Side-chain changes in an antibody Fv modelled against a Vibrio TUDOR domain protein

The target was the hypervirulence associated protein TUDOR domain-containing protein from Vibrio.

Target sequence: MKTKRKAEDFKVDQKVSWTSQARGAVTKKSGKVVAIKPVGITSSAYAKANFPNHAKMFDGHLDSRKVTLLVEVPNGNAKPKLYLPYPSTLKDED

Starting Fv, with the heavy and light chains each numbered sequentially: VH: QVQLVQSGAEVKKPGSSVKVSCKASGGTFRKFAIHWVRQAPGQGLEWMGGILLSLGTTDYNQRFKGRVTITADESTSTAYMELSSLRSEDTAVYYCARTLGYYSPRDALAYWGQGTLVTVSS VL: DIVMTQTPLSLSVTPGQPASISCRSSQSLVNSRGASLLHWYLQKPGQSPQLLIYFAWVRLSGVPDRFSGSGSGTDFTLKISRVEAEDVGVYYCMQSLQTPFTFGQGTKLEIK

All effects on binding described here, like the structures behind them, were computed by a predictive model, and none was measured at the bench.

1. The first mutant carried tyrosine in place of light Arg33, a CDR-L1 residue that lay against target Phe51. Predicted affinity fell sharply, and the starting design remained the current lead. The model could not place the mutant on the target with confidence, so the contacts offered no explanation.

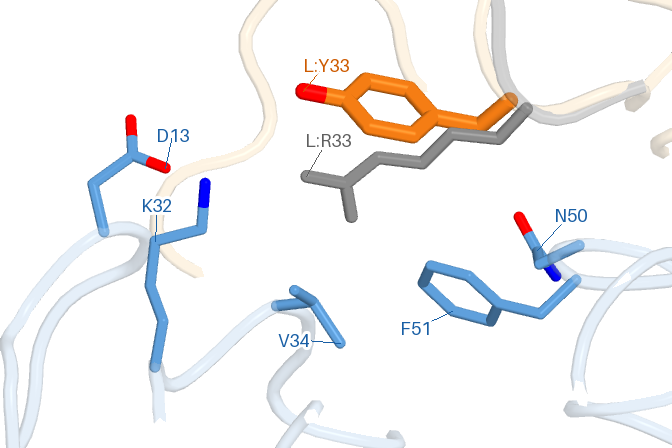
Tyrosine (orange) in place of light Arg33 (gray), overlaid on the earlier pose near target Asn50 and Phe51 (blue). In every panel, a dashed line is a polar contact in that particular model; the text goes by what most predictions agree on, which may be fewer bonds.

2. Aspartate was introduced in place of light Val58, which touched target Ile41 from CDR-L2. The calculation strongly disfavored the change. No reliable binding arrangement emerged, plausibly because a carboxylate pays heavily for losing water beside a hydrocarbon side chain.

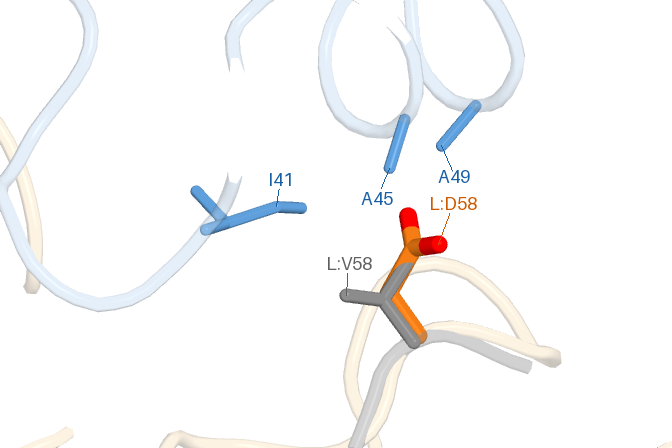
Aspartate in place of light Val58, overlaid on the earlier pose with target Ile41, Ala45 and Ala49.

3. In CDR-H3, lysine was tried in place of heavy Tyr103, which rested against target Lys11, Val12 and Ile36. This mutant ranked far worse than the current lead. Its position on the target was uncertain, although repulsion between the new positive charge and target Lys11 was a possible cause.

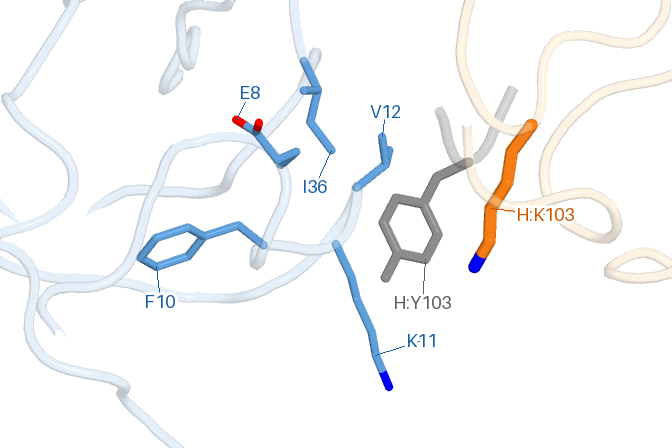
Lysine in place of heavy Tyr103, with target Lys11, Val12 and Ile36.

4. The next mutant had aspartate in place of light Ser61, a CDR-L2 residue in contact with target Gly40. Predicted affinity rose, and this became the current lead. The aspartate stayed against Gly40, formed a backbone-to-backbone hydrogen bond with it, and also hydrogen-bonded to target Ser64. These polar links probably secured this edge of the interface.

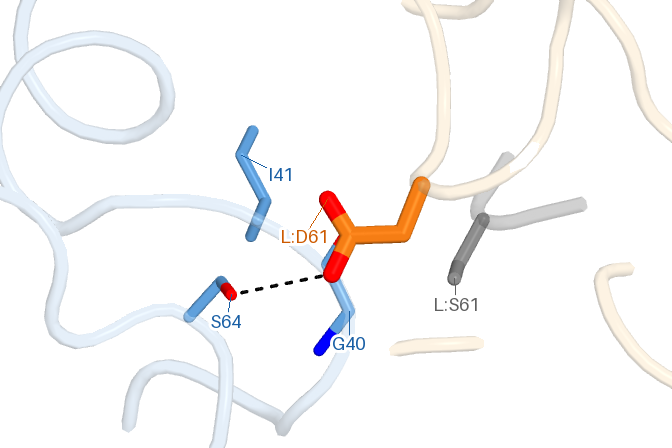
Aspartate in place of light Ser61, with target Gly40, Ile41 and Ser64.

5. On that background, aspartate was put in place of heavy Tyr103, the neighbour of target Lys11, Val12 and Ile36. The modelled interaction got stronger, and the change was carried forward. Heavy Asp103 touched Val12 and hydrogen-bonded to its backbone. Heavy Lys31 gained a hydrogen bond to the backbone of target Phe10, while light Asp61 lost its bonds to target Gly40 and Ser64. A short hydrogen-bond acceptor seemed to suit this target loop. Negative charge near Lys11 may also have helped, consistent with the lysine result, although no salt bridge appeared.

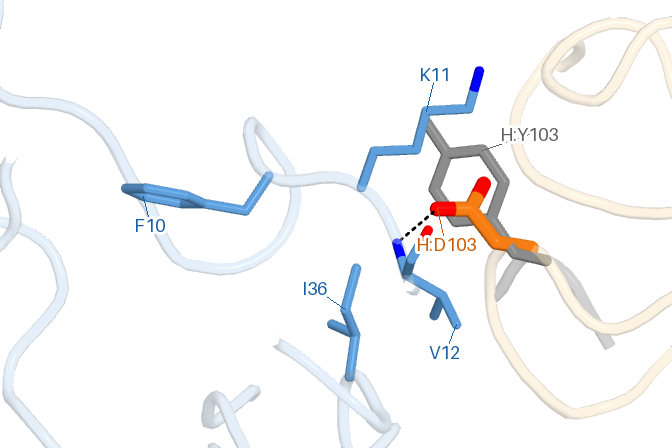
Aspartate in place of heavy Tyr103, with target Phe10, Lys11, Val12 and Ile36.

6. Serine was tested in place of heavy Lys31, the CDR-H1 residue now bonded to the backbone of target Phe10. The change was predicted to be harmful and was not kept. Serine made no persistent contact with the target, presumably because it was too short to span the gap that lysine had bridged.

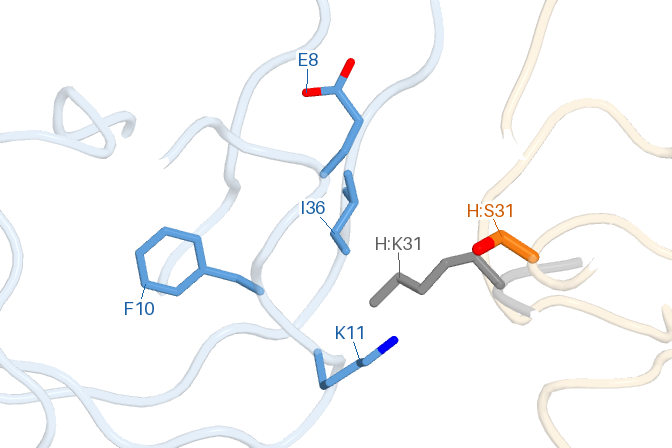
Serine in place of heavy Lys31, with target Glu8, Phe10 and Lys11.

7. Heavy Tyr102 in CDR-H3 lay across target Glu8, Ile36, Pro38 and Val67. With alanine in its place, the modelled interaction became much weaker. Alanine reached only Ile36, and removing the ring probably left a largely nonpolar patch uncovered. Light Asp61 recovered its hydrogen bonds to target Gly40 and Ser64, but this did not compensate.

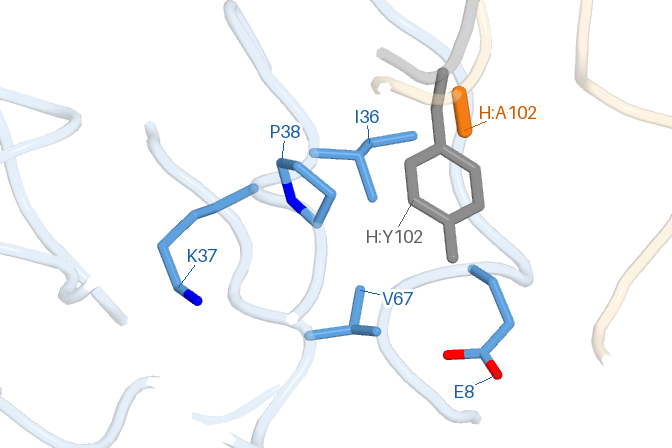
Alanine in place of heavy Tyr102, with target Glu8, Ile36, Pro38 and Val67.

8. Tryptophan was introduced in place of light Val58, which still sat against target Ile41. A large fall in predicted affinity followed. The indole contacted target Ala45, Lys48 and Ala49 instead of Ile41, and the adjacent light Trp57 lost its own hold on Lys48 and Ala49. The bulky ring apparently displaced its neighbour. Together with the aspartate result, this suggested that the position needed a side chain both compact and nonpolar.

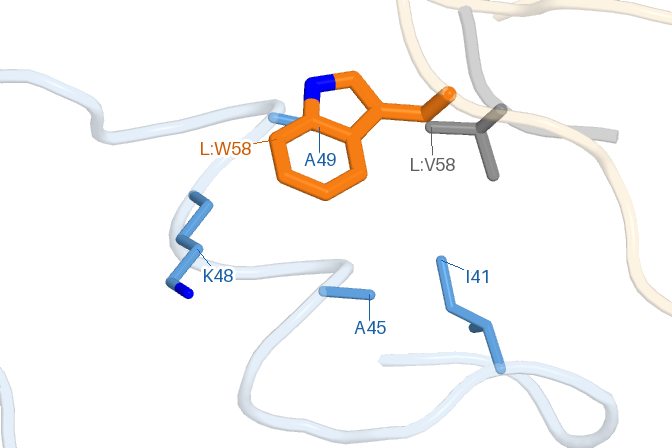
Tryptophan in place of light Val58, with target Ile41, Ala45, Lys48 and Ala49.

9. Leucine was tried in place of heavy Tyr102, whose partners were target Glu8, Ile36, Pro38 and Val67. The mutant ranked worse than the current lead. Leucine retained Glu8 and Ile36 but missed Pro38 and Val67, while light Arg33 gained a hydrogen bond to the backbone of target Asn50. A branched aliphatic group appeared to be only a partial substitute for the ring.

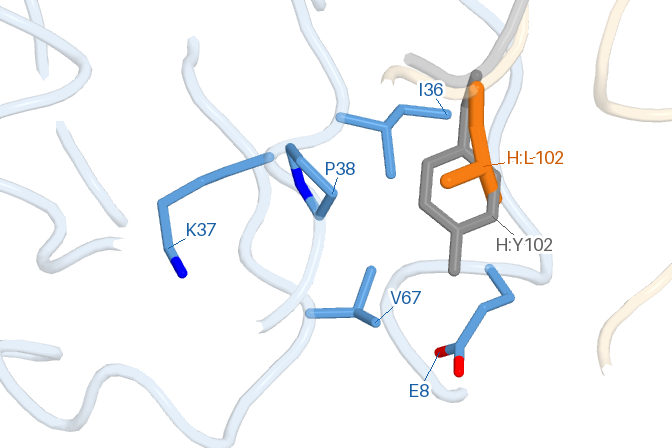
Leucine in place of heavy Tyr102, with target Glu8, Ile36, Pro38 and Val67.

10. This mutant carried glutamine in place of light Arg59, a CDR-L2 residue with no lasting contact to the target. It was favored by the calculation and became the current lead. Glutamine did not engage the target either, but light Tyr54 in the framework gained a contact with target Tyr46 and a hydrogen bond to target Asn50. Light Asp61 also regained its backbone bond with target Gly40. The benefit was probably indirect, perhaps because the loop settled differently without the long, charged arginine.

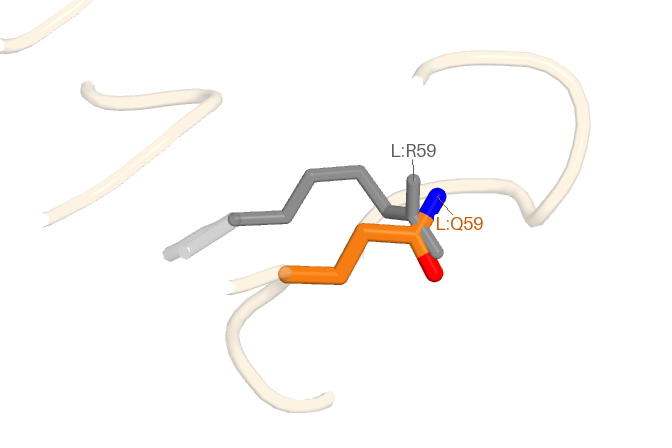
Glutamine in place of light Arg59, with no target residue near enough to be drawn.

11. In the current lead, methionine was put in place of heavy Tyr102, which continued to cover target Glu8, Ile36, Pro38 and Val67. Predicted affinity fell, so tyrosine was retained. Methionine kept these contacts except for Pro38. Its flexible chain probably could not reproduce the flat aromatic surface, which often pairs well with proline.

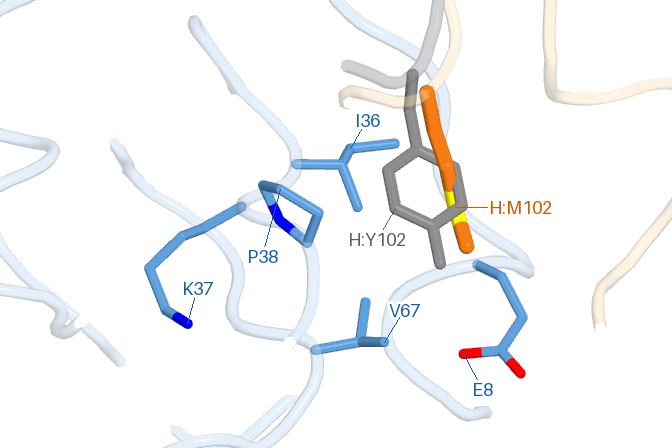
Methionine in place of heavy Tyr102, with target Glu8, Ile36, Pro38 and Val67.

12. In CDR-L3, tyrosine was tested in place of light Phe101, which had no consistent partner on the target. The change was predicted to be harmless but gave no clear gain, and it was not adopted. Tyrosine likewise formed no stable target contact, so its added hydroxyl seemed to contribute nothing to the interface.

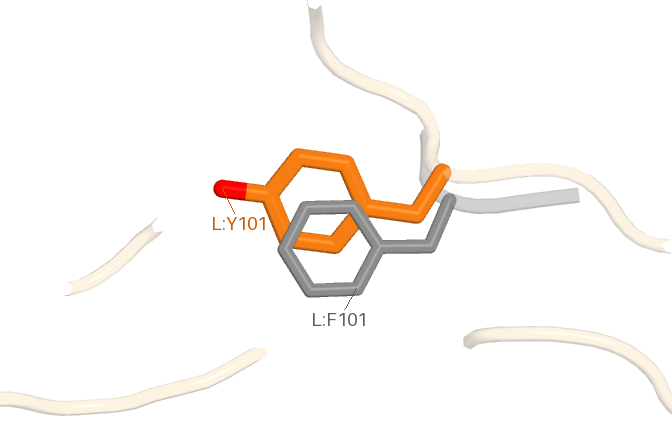
Tyrosine in place of light Phe101, with no target residue within drawing distance.

13. Arginine was introduced in place of light Ala35, a CDR-L1 residue lying against target Asn50. The resulting mutant ranked far worse. No dependable complex was obtained, leaving the cause uncertain, but a long, charged side chain may not have fitted where a methyl group had met the target helix.

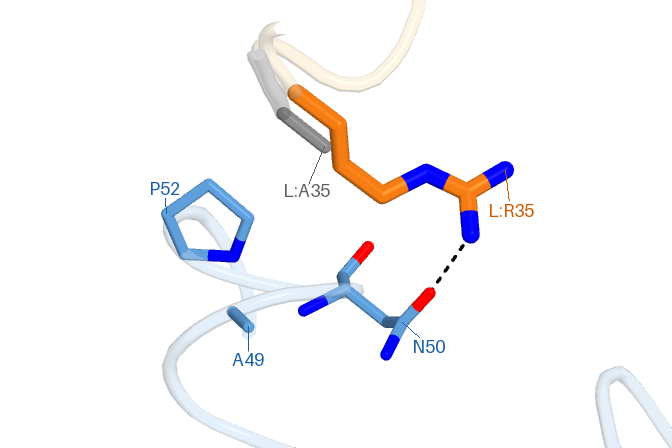
Arginine in place of light Ala35, overlaid on the earlier pose with target Ala49, Asn50 and Pro52.

14. Tyrosine was put back in place of heavy Asp103, which touched target Val12 and hydrogen-bonded to its backbone. The modelled interaction weakened, and aspartate stayed. Tyrosine again lay against target Lys11, Val12 and Ile36 but lacked the hydrogen bond, and heavy Lys31 shifted its bond from the backbone of target Phe10 to that of Glu8. As in the fifth mutant, a well-placed polar group seemed to matter more here than broad contact.

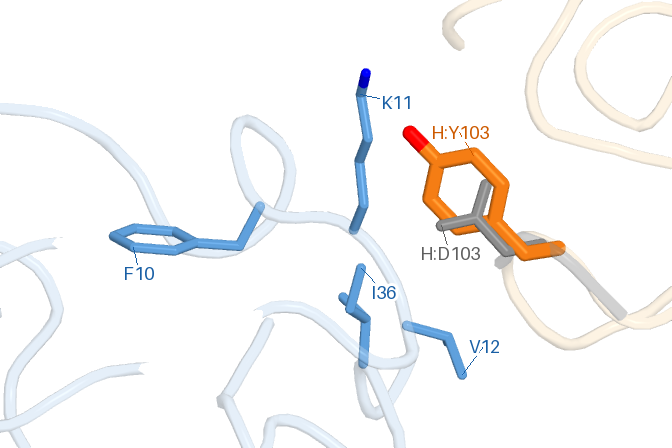
Tyrosine in place of heavy Asp103, with target Phe10, Lys11, Val12 and Ile36.

15. Leucine in place of heavy Tyr102 was examined again, now with light Gln59 present and the tyrosine still spanning target Glu8, Ile36, Pro38 and Val67. The calculation disfavored the change. This time leucine kept all of those partners and added a backbone-to-backbone hydrogen bond with Ile36, although light Asp61 lost a hydrogen bond to target Ser64. The local contacts did not explain the result, but the ring may have fitted the same residues more closely.

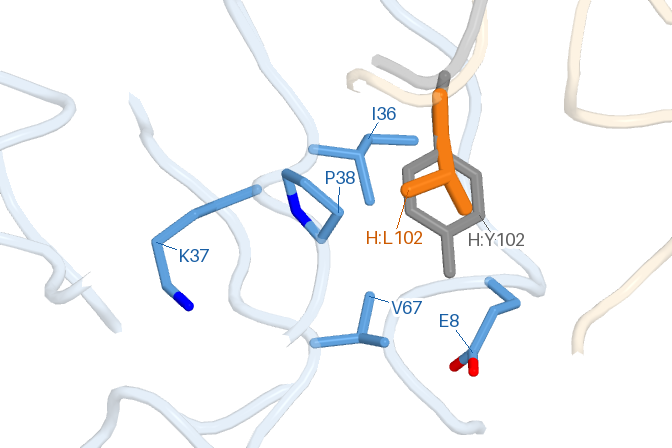
Leucine in place of heavy Tyr102, beside target Glu8, Ile36, Pro38 and Val67.

The best design overall was the tenth mutant, which ranked far better than the starting Fv and had a confidently predicted interface. It combined aspartate in place of light Ser61, aspartate in place of heavy Tyr103 and glutamine in place of light Arg59.

Final sequence: VH: QVQLVQSGAEVKKPGSSVKVSCKASGGTFRKFAIHWVRQAPGQGLEWMGGILLSLGTTDYNQRFKGRVTITADESTSTAYMELSSLRSEDTAVYYCARTLGYDSPRDALAYWGQGTLVTVSS VL: DIVMTQTPLSLSVTPGQPASISCRSSQSLVNSRGASLLHWYLQKPGQSPQLLIYFAWVQLDGVPDRFSGSGSGTDFTLKISRVEAEDVGVYYCMQSLQTPFTFGQGTKLEIK

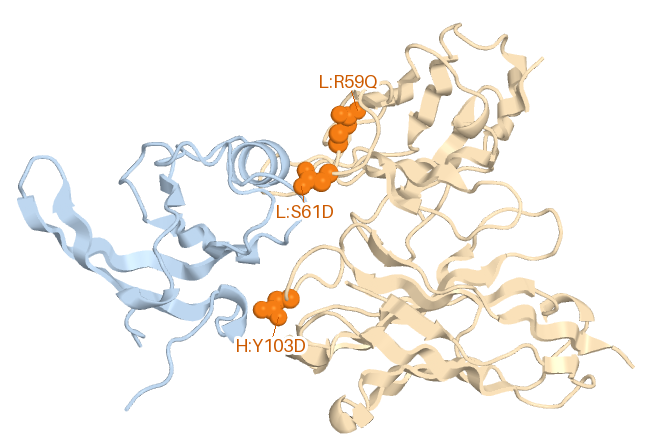
The whole final complex, with the target in pale blue, the binder in pale orange and the side chains that differ from the start as orange spheres.

On the heavy chain, the predictions favored tyrosine at position 102, covering target Glu8, Ile36, Pro38 and Val67. Leucine and methionine fell short there, and alanine far more so. The target loop from Phe10 to Val12 was best served by hydrogen bonds to its backbone, from a long donor, lysine, at heavy position 31 and a short acidic residue, aspartate, at heavy position 103.

On the light chain, the predictions favored a compact nonpolar residue at position 58 against target Ile41, and aspartate at position 61 beside target Gly40 and Ser64. They also preferred a small residue at light position 35, arginine over tyrosine at 33, and glutamine over arginine at 59, although each of these preferences rested on a single comparison. Light Tyr54, Phe55 and Trp57 lined the target helix around Ala49 and Asn50, while light Leu60 and heavy Leu100 touched target Ile41 and Pro38, respectively; none of these binder residues was varied. The calculations argued most strongly against stripping the side chain at heavy 102, positive charge at heavy 103, an acidic or bulky group at light 58, arginine at light 35 and tyrosine at light 33.